Designing a minibinder against exonuclease V subunit beta

A protein surface that mixes oily side chains, charged groups and exposed backbone poses a chemical problem: a binder must displace water from it and compensate for each hydrogen bond broken along the way. Here that surface belongs to exonuclease V subunit beta from Gammaproteobacteria, and its partner is a 69-residue minibinder.

Target sequence: MPLIRQFDPLSAGCPPLEFMQVRGMLKGFIDLVFRHEGRYYLLDYKSNWLGEDSSAYTQQAMAAAMQAHRYDLQYQLYTLALHRYLRHRIADYDYERHFGGVIYLFLRGVDKEHPQQGIYATRPNAGLIDLMDEMFASMTLEEA

Starting binder sequence: GISMYKVMMIAVRVIMVGEEYGVPIARVEVDDDTGRANVEIFADNLSQETLEELDKIFQQIAKEVLSEN

Co-folded model of the target and the binder:
């Protein structure tokens, strides 16, 4: 439902984003951006219950939960937003160099002795982000 | 340097404190040399006292996480 109603028809669900003001950019959907070793990451945490203990939070189970909730659409849009922001802020910006990816922490499954449990990481293909950027080219940043 | 796992754990705990105080967290970065947490927040009207309290909490979080094996 966060679709293109406010924008040109073409664009696949460009929300107002609105969240476009720095203050609103992170309030609605994503928990935060973190920076580590020169790369920027989108971080979101989830309290989803996938099972009785952390062993239930396999990569396969988390991927299925991601698909069921369509978090792919969410992180693709936030990646585009961050991509545009970083390109504006970093003089020699390069997606492959400066963007580290999207990380979803399923808090109930995080276990430091089993670091593959509870942590789902992905990074949208640069070509997809470039295509989305072109498709949403008519979008303008709101004046501060 | 500081591992990405530890940075993520610091960031999550910082966000949770922010939620407790009603203060949105915009960005977290941990300084590799000092271990200090640099936290950007979206709040304009906090008292100096509250800002100092939050900073102390954030730095304690970083210290605790960075001291784990």
């Amino acid at each position: 439902m966060p679709l293109i109603r406010q924008f040109d028809p073409l664009s696949a669900g460009c929300p107002p984003l609105e969240f476009m003001q720095v203050r609103g950019m992170l309030k609605g959907f994503i928990d935060l951006v973190f920076r580590h070793e020169g790369r920027y990451y989108l971080l979101d945490y989830k309290s989803n219950w996938l099972g009785e203990d952390s062993s239930a939070y396999t990569q396969q189970a988390m991927a299925a939960a991601m698909q069921a909730h369509r978090y792919d659409l969410q992180y693709q849009l936030y990646t585009l937003a961050l991509h545009r922001y970083l390109r504006h802020r970093i003089a020699d910006y390069d997606y492959e160099r400066h963007f580290g990816g999207v990380i979803y922490l399923f808090l109930r499954g995080v276990d430091k002795e089993h670091p593959q449990q509870g942590i789902y990481a992905t990074r949208p293909n640069a070509g997809l982000i470039d295509l989305m950027d072109e498709m949403f080219a008519s979008m303008t940043l709101e004046e501060a | 340097g500081i591992s990405m796992y530890k940075v993520m754990m610091i960031a999550v705990r910082v966000i949770m404190v922010g939620e407790e105080y009603g203060v949105p967290i915009a960005r977290v970065e941990v300084d590799d040399d000092t271990g200090r947490a640099n936290v950007e927040i979206f709040a304009d009207n906090l008292s100096q006292e509250t800002l100092e309290e939050l900073d102390k909490i954030f730095q304690q979080i970083a210290k605790e996480v960075l001291s784990e094996n």

All structures and changes in binding described here are computed predictions, with nothing measured. Every substitution is made in the binder, on the current lead, which at first is the starting design.

1. What happens with lysine in place of Met16 and proline in place of Glu19? Both sit in the binder's first helix, where Met16 rests against the target's Tyr45 and Glu19 hydrogen-bonds to it. Predicted affinity is much lower, and no reliable pose emerges. Proline lacks the amide hydrogen a helix uses, and lysine brings charge to a nonpolar contact, so either could be responsible.

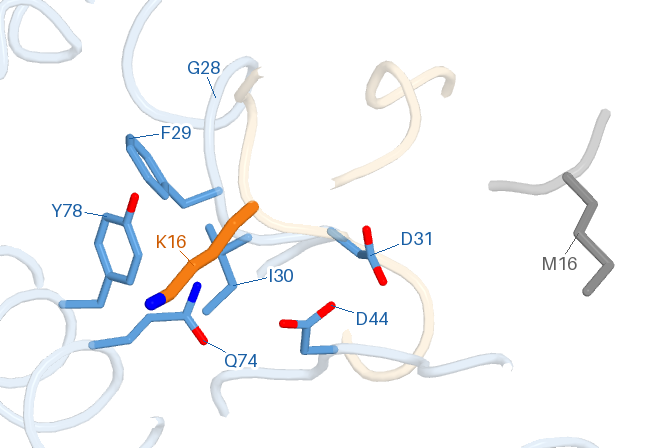
Lysine in place of Met16 near target Ile30, Asp31 and Asp44, with the old side chain gray, the new one orange and the target's residues blue. In every panel, a dashed line is a polar contact in that particular model; a bond that most other predictions lack is treated as absent in the text.

2. How does the first strand take aspartate in place of both Val28 and Glu29? Val28 pairs its backbone with target Val33 and Arg35, while Glu29 forms a salt bridge to that arginine. The design is inferior by the score, and its placement is uncertain. Aspartate is a poor strand former and has less reach than glutamate, which may strain both interactions.

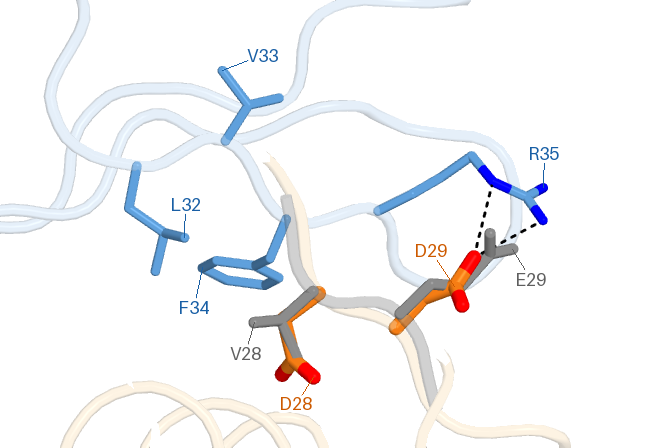
Aspartates in place of Val28 and Glu29, beside target Val33, Phe34 and Arg35.

3. What about phenylalanine in place of Met4, with tyrosine in place of Phe42? Met4, in the first helix, nestles against target Phe34, His36 and Tyr41; Phe42, in the second strand, has no lasting contact. Predicted affinity is lower. The complex cannot be modelled confidently, but a rigid ring may fit among those aromatics less easily than flexible methionine.

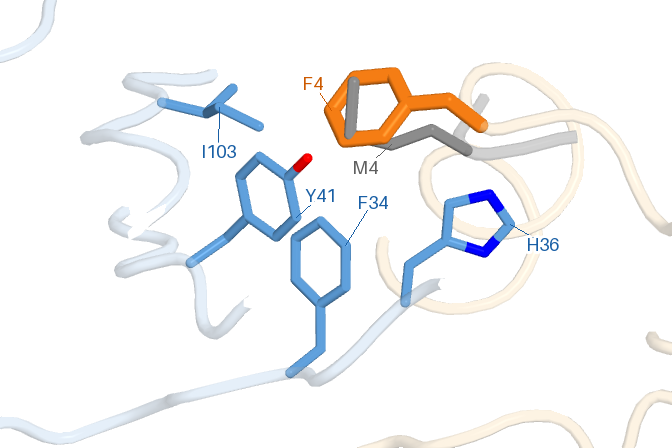
Phenylalanine in place of Met4, among target Phe34, His36 and Tyr41.

4. What follows from phenylalanine in place of Tyr5 and lysine in place of Glu29? The helical Tyr5 lies against target Val110, Lys112 and Ile119, and Glu29 pairs with target Arg35. By the score this design is inferior, with no dependable pose. Lysine would put positive charge beside the arginine, a plausible cost, though losing the tyrosine hydroxyl may matter too.

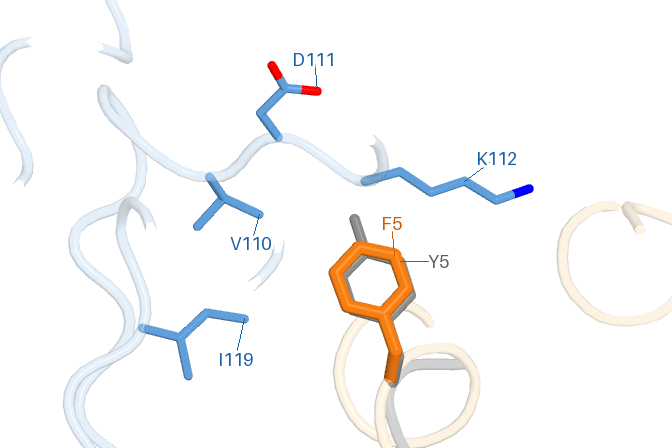
Phenylalanine in place of Tyr5, near target Val110, Lys112 and Ile119.

5. How does tryptophan fare in place of both Glu19 and Val28? The glutamate hydrogen-bonds to target Tyr45, and the valine's backbone bonds to target Val33 and Arg35. Predicted affinity is far lower, and the binder finds no clear position. Two bulky rings may crowd the interface, although their separate effects are unknown.

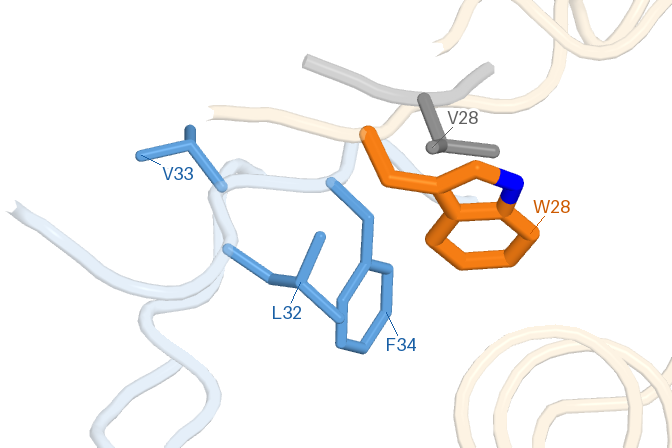
Tryptophan in place of Val28, beside target Leu32, Val33 and Phe34.

6. Does asparagine in place of the binder's Asp44 make a difference? This loop residue has no steady partner on the target. Predicted affinity is essentially unchanged, and the current lead stays. Asparagine finds no partner either, so the charge here probably matters little.

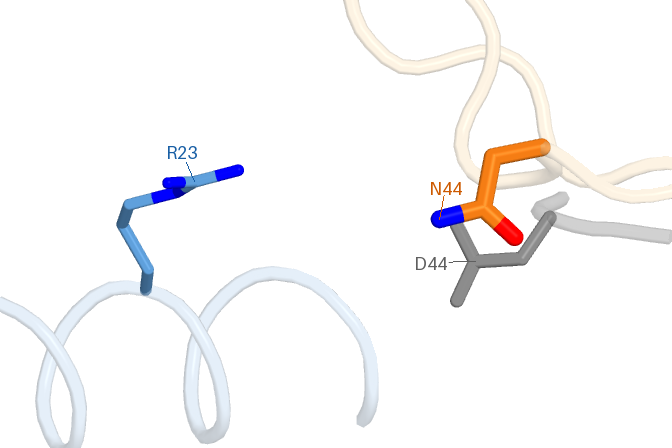
Asparagine in place of binder Asp44, with target Arg23.

7. What comes of glutamine in place of Met4 and isoleucine in place of Ala26? Met4 meets the target's Phe34, His36 and Tyr41, while Ala26, in the first strand, only grazes target Val33. The result is far inferior by the score and has no trustworthy pose. A polar amide may suit the aromatic patch poorly, and isoleucine may crowd the strand.

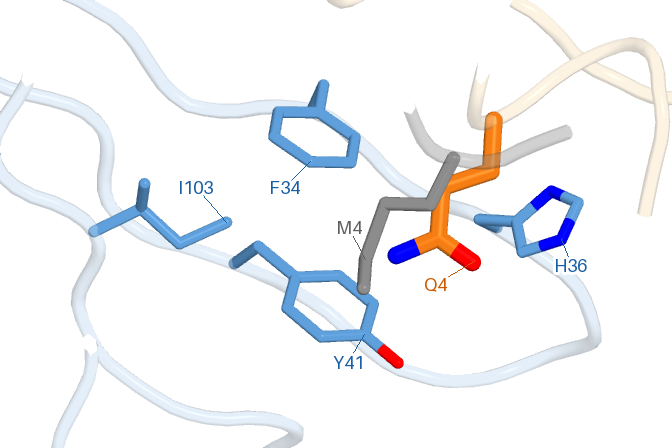
Glutamine in place of Met4, among target Phe34, His36 and Tyr41.

8. And valine in place of Ile2, with glutamate in place of Met4? The loop residue Ile2 brushes target His36, part of the patch that Met4 covers. Predicted affinity is lower, with the binding geometry unresolved. Burying a carboxylate is costly, which makes glutamate the likelier cause, but neither substitution is tested alone.

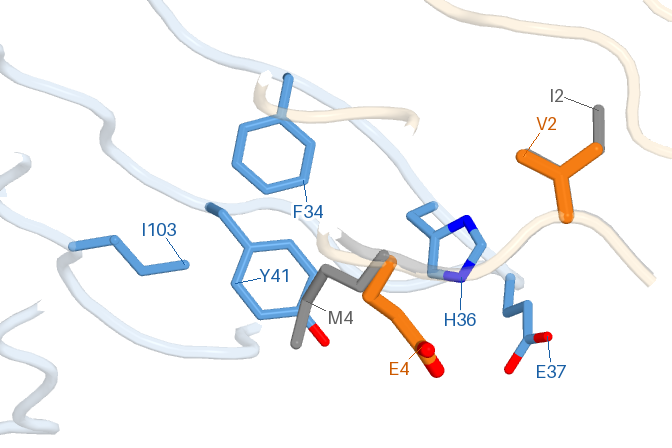
Glutamate in place of Met4 and valine in place of Ile2, near target Phe34, His36 and Tyr41.

9. What is the effect of isoleucine in place of Pro24 and threonine in place of Arg27? Pro24, in the loop before the first strand, makes no regular target contact, and Arg27 just reaches target Val33. Predicted affinity is much lower, and no convincing complex appears. The old contacts do not explain this; perhaps proline shapes the entry to the strand.

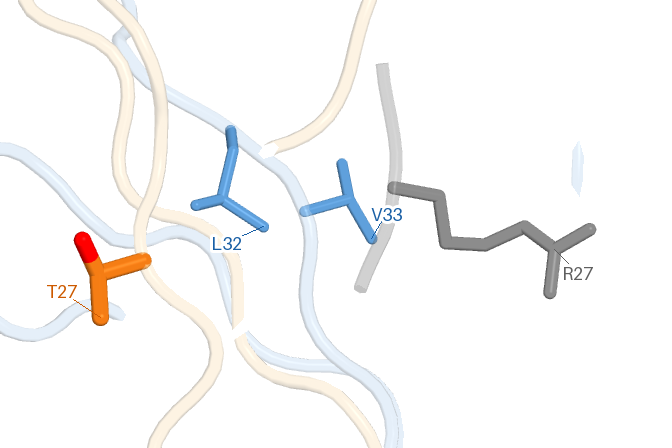
Threonine in place of Arg27, beside target Leu32 and Val33.

10. How does the helix respond to serine in place of Met8? The methionine presses against target Phe34 and Ile103. This single substitution is far inferior by the score and leaves the pose in doubt. Small, polar serine probably cannot fill the hydrophobic space that methionine occupies.

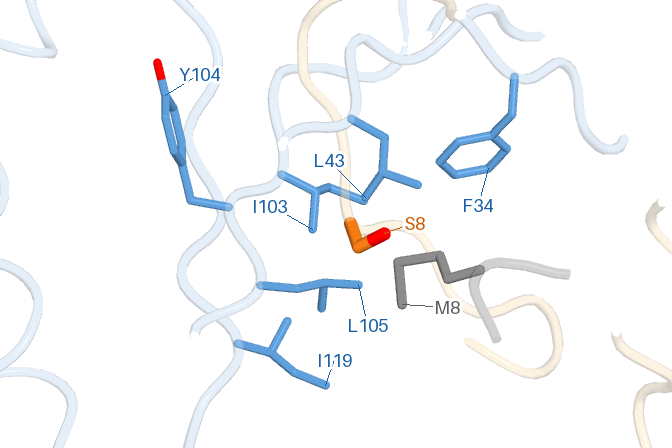
Serine in place of Met8, facing target Phe34, Leu43 and Ile103.

11. What does serine do in place of both Ile25 and Arg27? In the first strand, Ile25 skims target Asp31 and Leu32, and Arg27 skims target Val33. Predicted affinity is much higher, and this design becomes the current lead. Ser25 rests on target Asp31, while Ser27 still hardly meets Val33. Between them, the binder's Ala26 gains backbone hydrogen bonds to target Asp31 and Val33, and its Ala11 now reaches target Leu32. Smaller side chains, at either position or both, may let the strands draw together and extend their pairing.

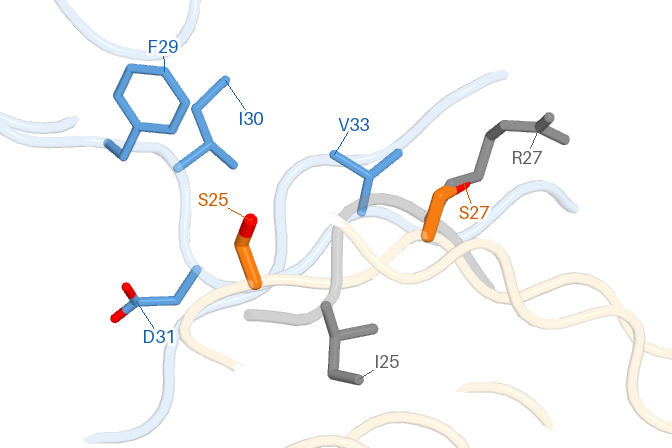
Serines in place of Ile25 and Arg27, along target Ile30, Asp31 and Val33.

12. What about tyrosine in place of Val28? Valine contributes backbone hydrogen bonds to target Val33 and Arg35. Against the current lead, the design is far inferior by the score. Yet tyrosine keeps those bonds and touches target Leu32 and Phe34, while the binder's helix gains contacts with target Leu105, Leu107 and Ile119. Contacts alone do not account for the outcome; the ring may fit only with strain.

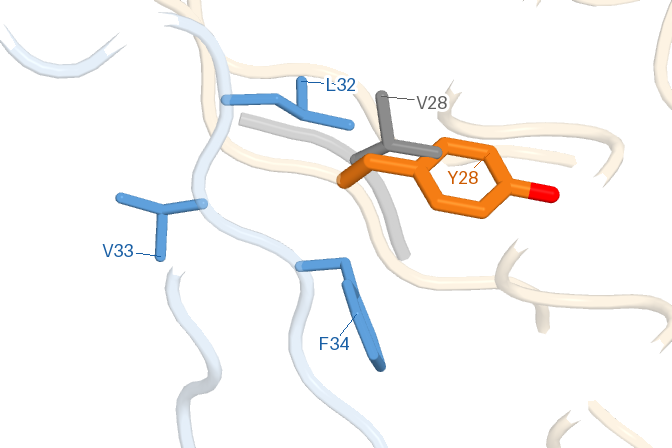
Tyrosine in place of Val28, beside target Leu32, Val33 and Phe34.

13. And leucine in place of Val28, at the same backbone pairing with target Val33 and Arg35? Predicted affinity is higher, so leucine is carried forward. It preserves the pairing and, like tyrosine, reaches target Leu32 and Phe34. The binder's Tyr5 gains a hydrogen bond to the backbone of target Lys112, and its Met8 and Ala11 meet target Leu105 and Leu43 respectively, though Ser25 leaves target Asp31. Since leucine and tyrosine touch the same partners, size and shape probably separate them.

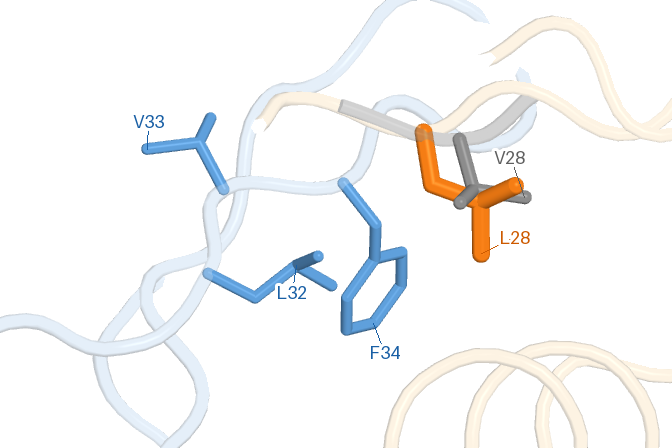
Leucine in place of Val28, beside target Leu32, Val33 and Phe34.

14. What happens with leucine in place of Val12 and lysine in place of Ile15? On the helix, Val12 contacts target Leu105 and Leu107, and Ile15 contacts target Leu32 and Tyr45. The pair is superior by the score and enters the current lead. Both retain those partners, while Leu12 adds target Tyr45 and Lys15 forms salt bridges with target Asp31 and Asp44. The binder's Ser25 gains a hydrogen bond to the backbone of target Ile30, although its Leu28 loses target Leu32 and its Met8 loses target Leu105. Lysine plausibly suits this spot because its hydrocarbon stem packs while its charged tip reaches the acids, but leucine may share the credit.

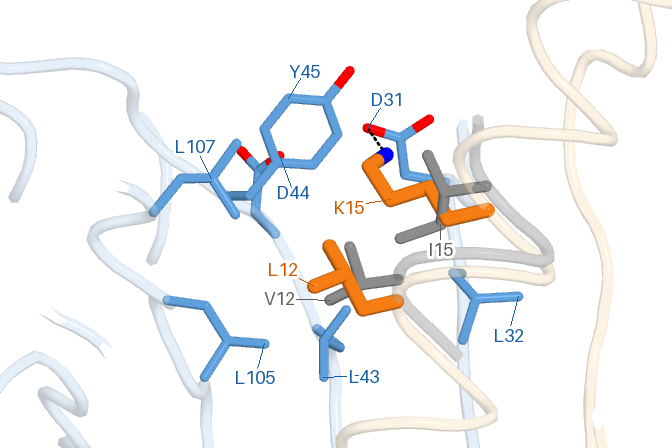
Lysine in place of Ile15 and leucine in place of Val12, near target Asp31, Asp44, Tyr45 and Leu105.

15. How do valine in place of Leu12 and phenylalanine in place of Leu28 compare? Leu12 spans target Tyr45, Leu105 and Leu107, and Leu28 leans on target Phe34 from the paired strand. Predicted affinity is far lower. Valine keeps only Leu105; phenylalanine holds the backbone bonds and touches target Leu32 and Phe34, but the binder's Met8 loses Phe34. The ring may disturb neighboring packing while valine leaves a gap.

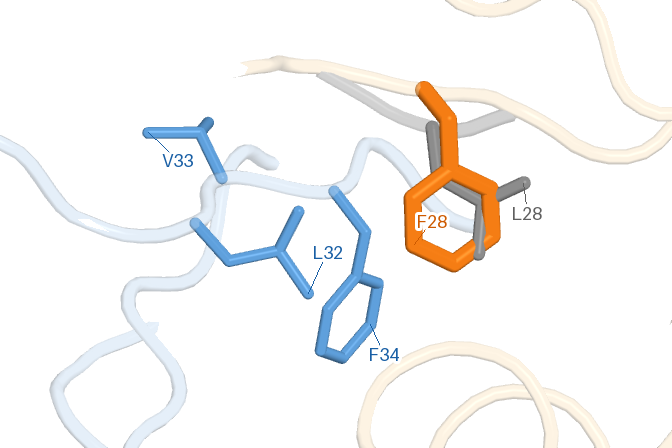
Phenylalanine in place of Leu28, beside target Leu32, Val33 and Phe34.

16. What does tyrosine in place of Ala26 bring? Alanine pairs through its backbone with target Asp31 and Val33. This design proves inferior by the score. The pairing survives, the tyrosine lies against target Asp31 and Leu32, and the binder's Val14 also reaches Leu32. These contacts offer no clear explanation, though a closely paired strand may prefer a small residue here.

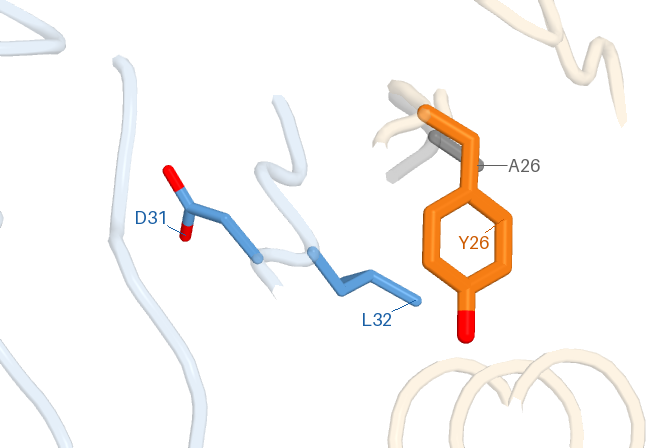
Tyrosine in place of Ala26, next to target Asp31 and Leu32.

17. Does glutamine in place of Glu68 matter? The glutamate lies in the binder's terminal loop, without a consistent target contact. Predicted affinity is about the same, and the current lead is kept. Glutamine likewise has no partner. Elsewhere, among other shifts, the binder's Lys15 trades its salt bridge with target Asp31 for a hydrogen bond to the backbone of target Ile30, so gains and losses may cancel.

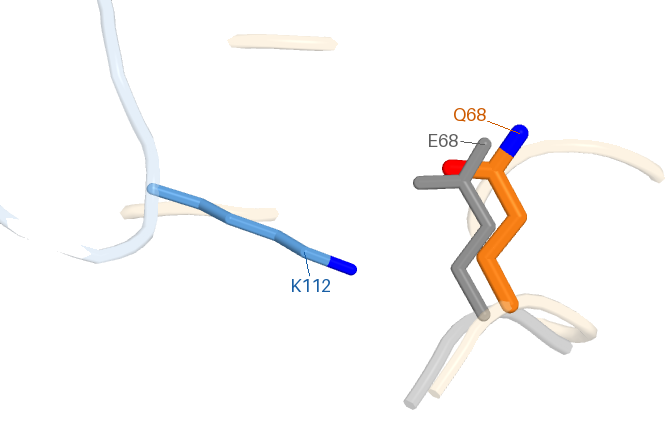
Glutamine in place of Glu68, with target Lys112.

18. What results from phenylalanine in place of Leu12 and tyrosine in place of Lys15? Leu12 covers target Tyr45, Leu105 and Leu107, and Lys15 bridges to target Asp31 and Asp44. Predicted affinity is much lower. Phe12 misses Leu105, Tyr15 sits on target Asp31 and Tyr45 without salt bridges, and the binder's Met8 and Ala11 both lose target Leu43. The missing charge probably costs something, and the rings may also prop the helix away.

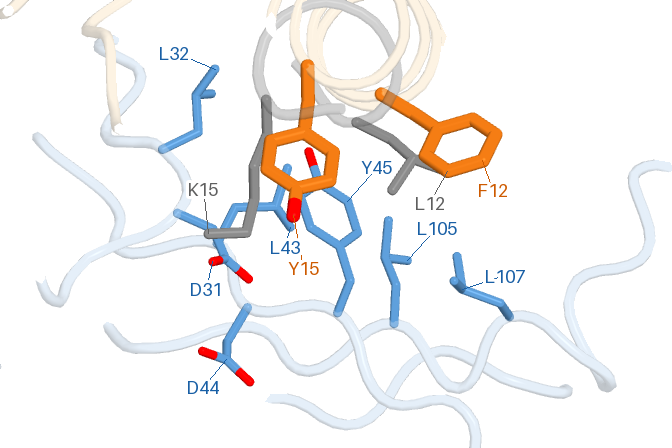
Tyrosine in place of Lys15 and phenylalanine in place of Leu12, near target Asp31, Asp44, Tyr45 and Leu107.

The best design overall is design 14, which differs from the start by carrying Leu12, Lys15, Ser25, Ser27 and Leu28. Its predicted affinity is far higher than the starting design's, and its interface is modelled with confidence.

Final binder sequence: GISMYKVMMIALRVKMVGEEYGVPSASLEVDDDTGRANVEIFADNLSQETLEELDKIFQQIAKEVLSEN

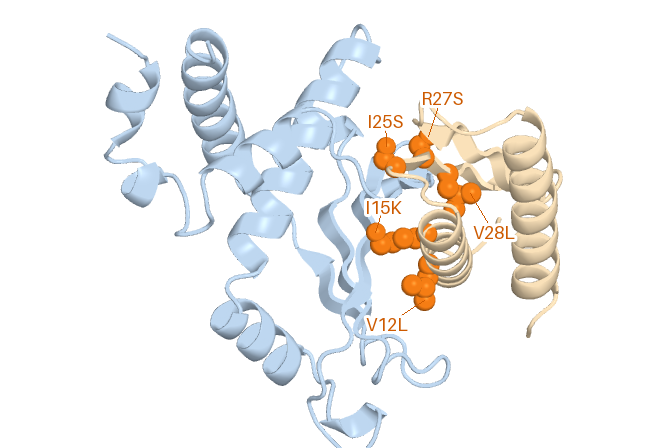
The whole final complex, with the target pale blue, the binder pale orange and the side chains that differ from the start as orange spheres.

The predictions favor a binder that combines a paired strand with a mostly nonpolar helix face. On the strand, binder positions 26 and 28 make backbone hydrogen bonds to target Asp31, Val33 and Arg35. Small residues are preferred at 25 through 27, and leucine at 28 against target Phe34, while glutamate at 29 complements target Arg35.

On the helix, the favored design has methionine at 4 against target Phe34, His36 and Tyr41, and tyrosine at 5 by target Lys112 and Ile119. Methionine at 8 covers target Phe34, Leu43 and Ile103, and leucine at 12 covers target Tyr45, Leu105 and Leu107. Lysine at 15 meets the target's Asp31 and Asp44, with the binder's Met16 and Glu19 engaging target Tyr45.

The predictions disfavor serine at binder position 8 and tyrosine at 26 or 28, even where the ring adds contacts. With less certainty, because these substitutions come in pairs, they also argue against other rings at 4, 12, 15 or 28, polar residues at 4, lysine at 29, proline within the helix and the loss of the binder's Pro24.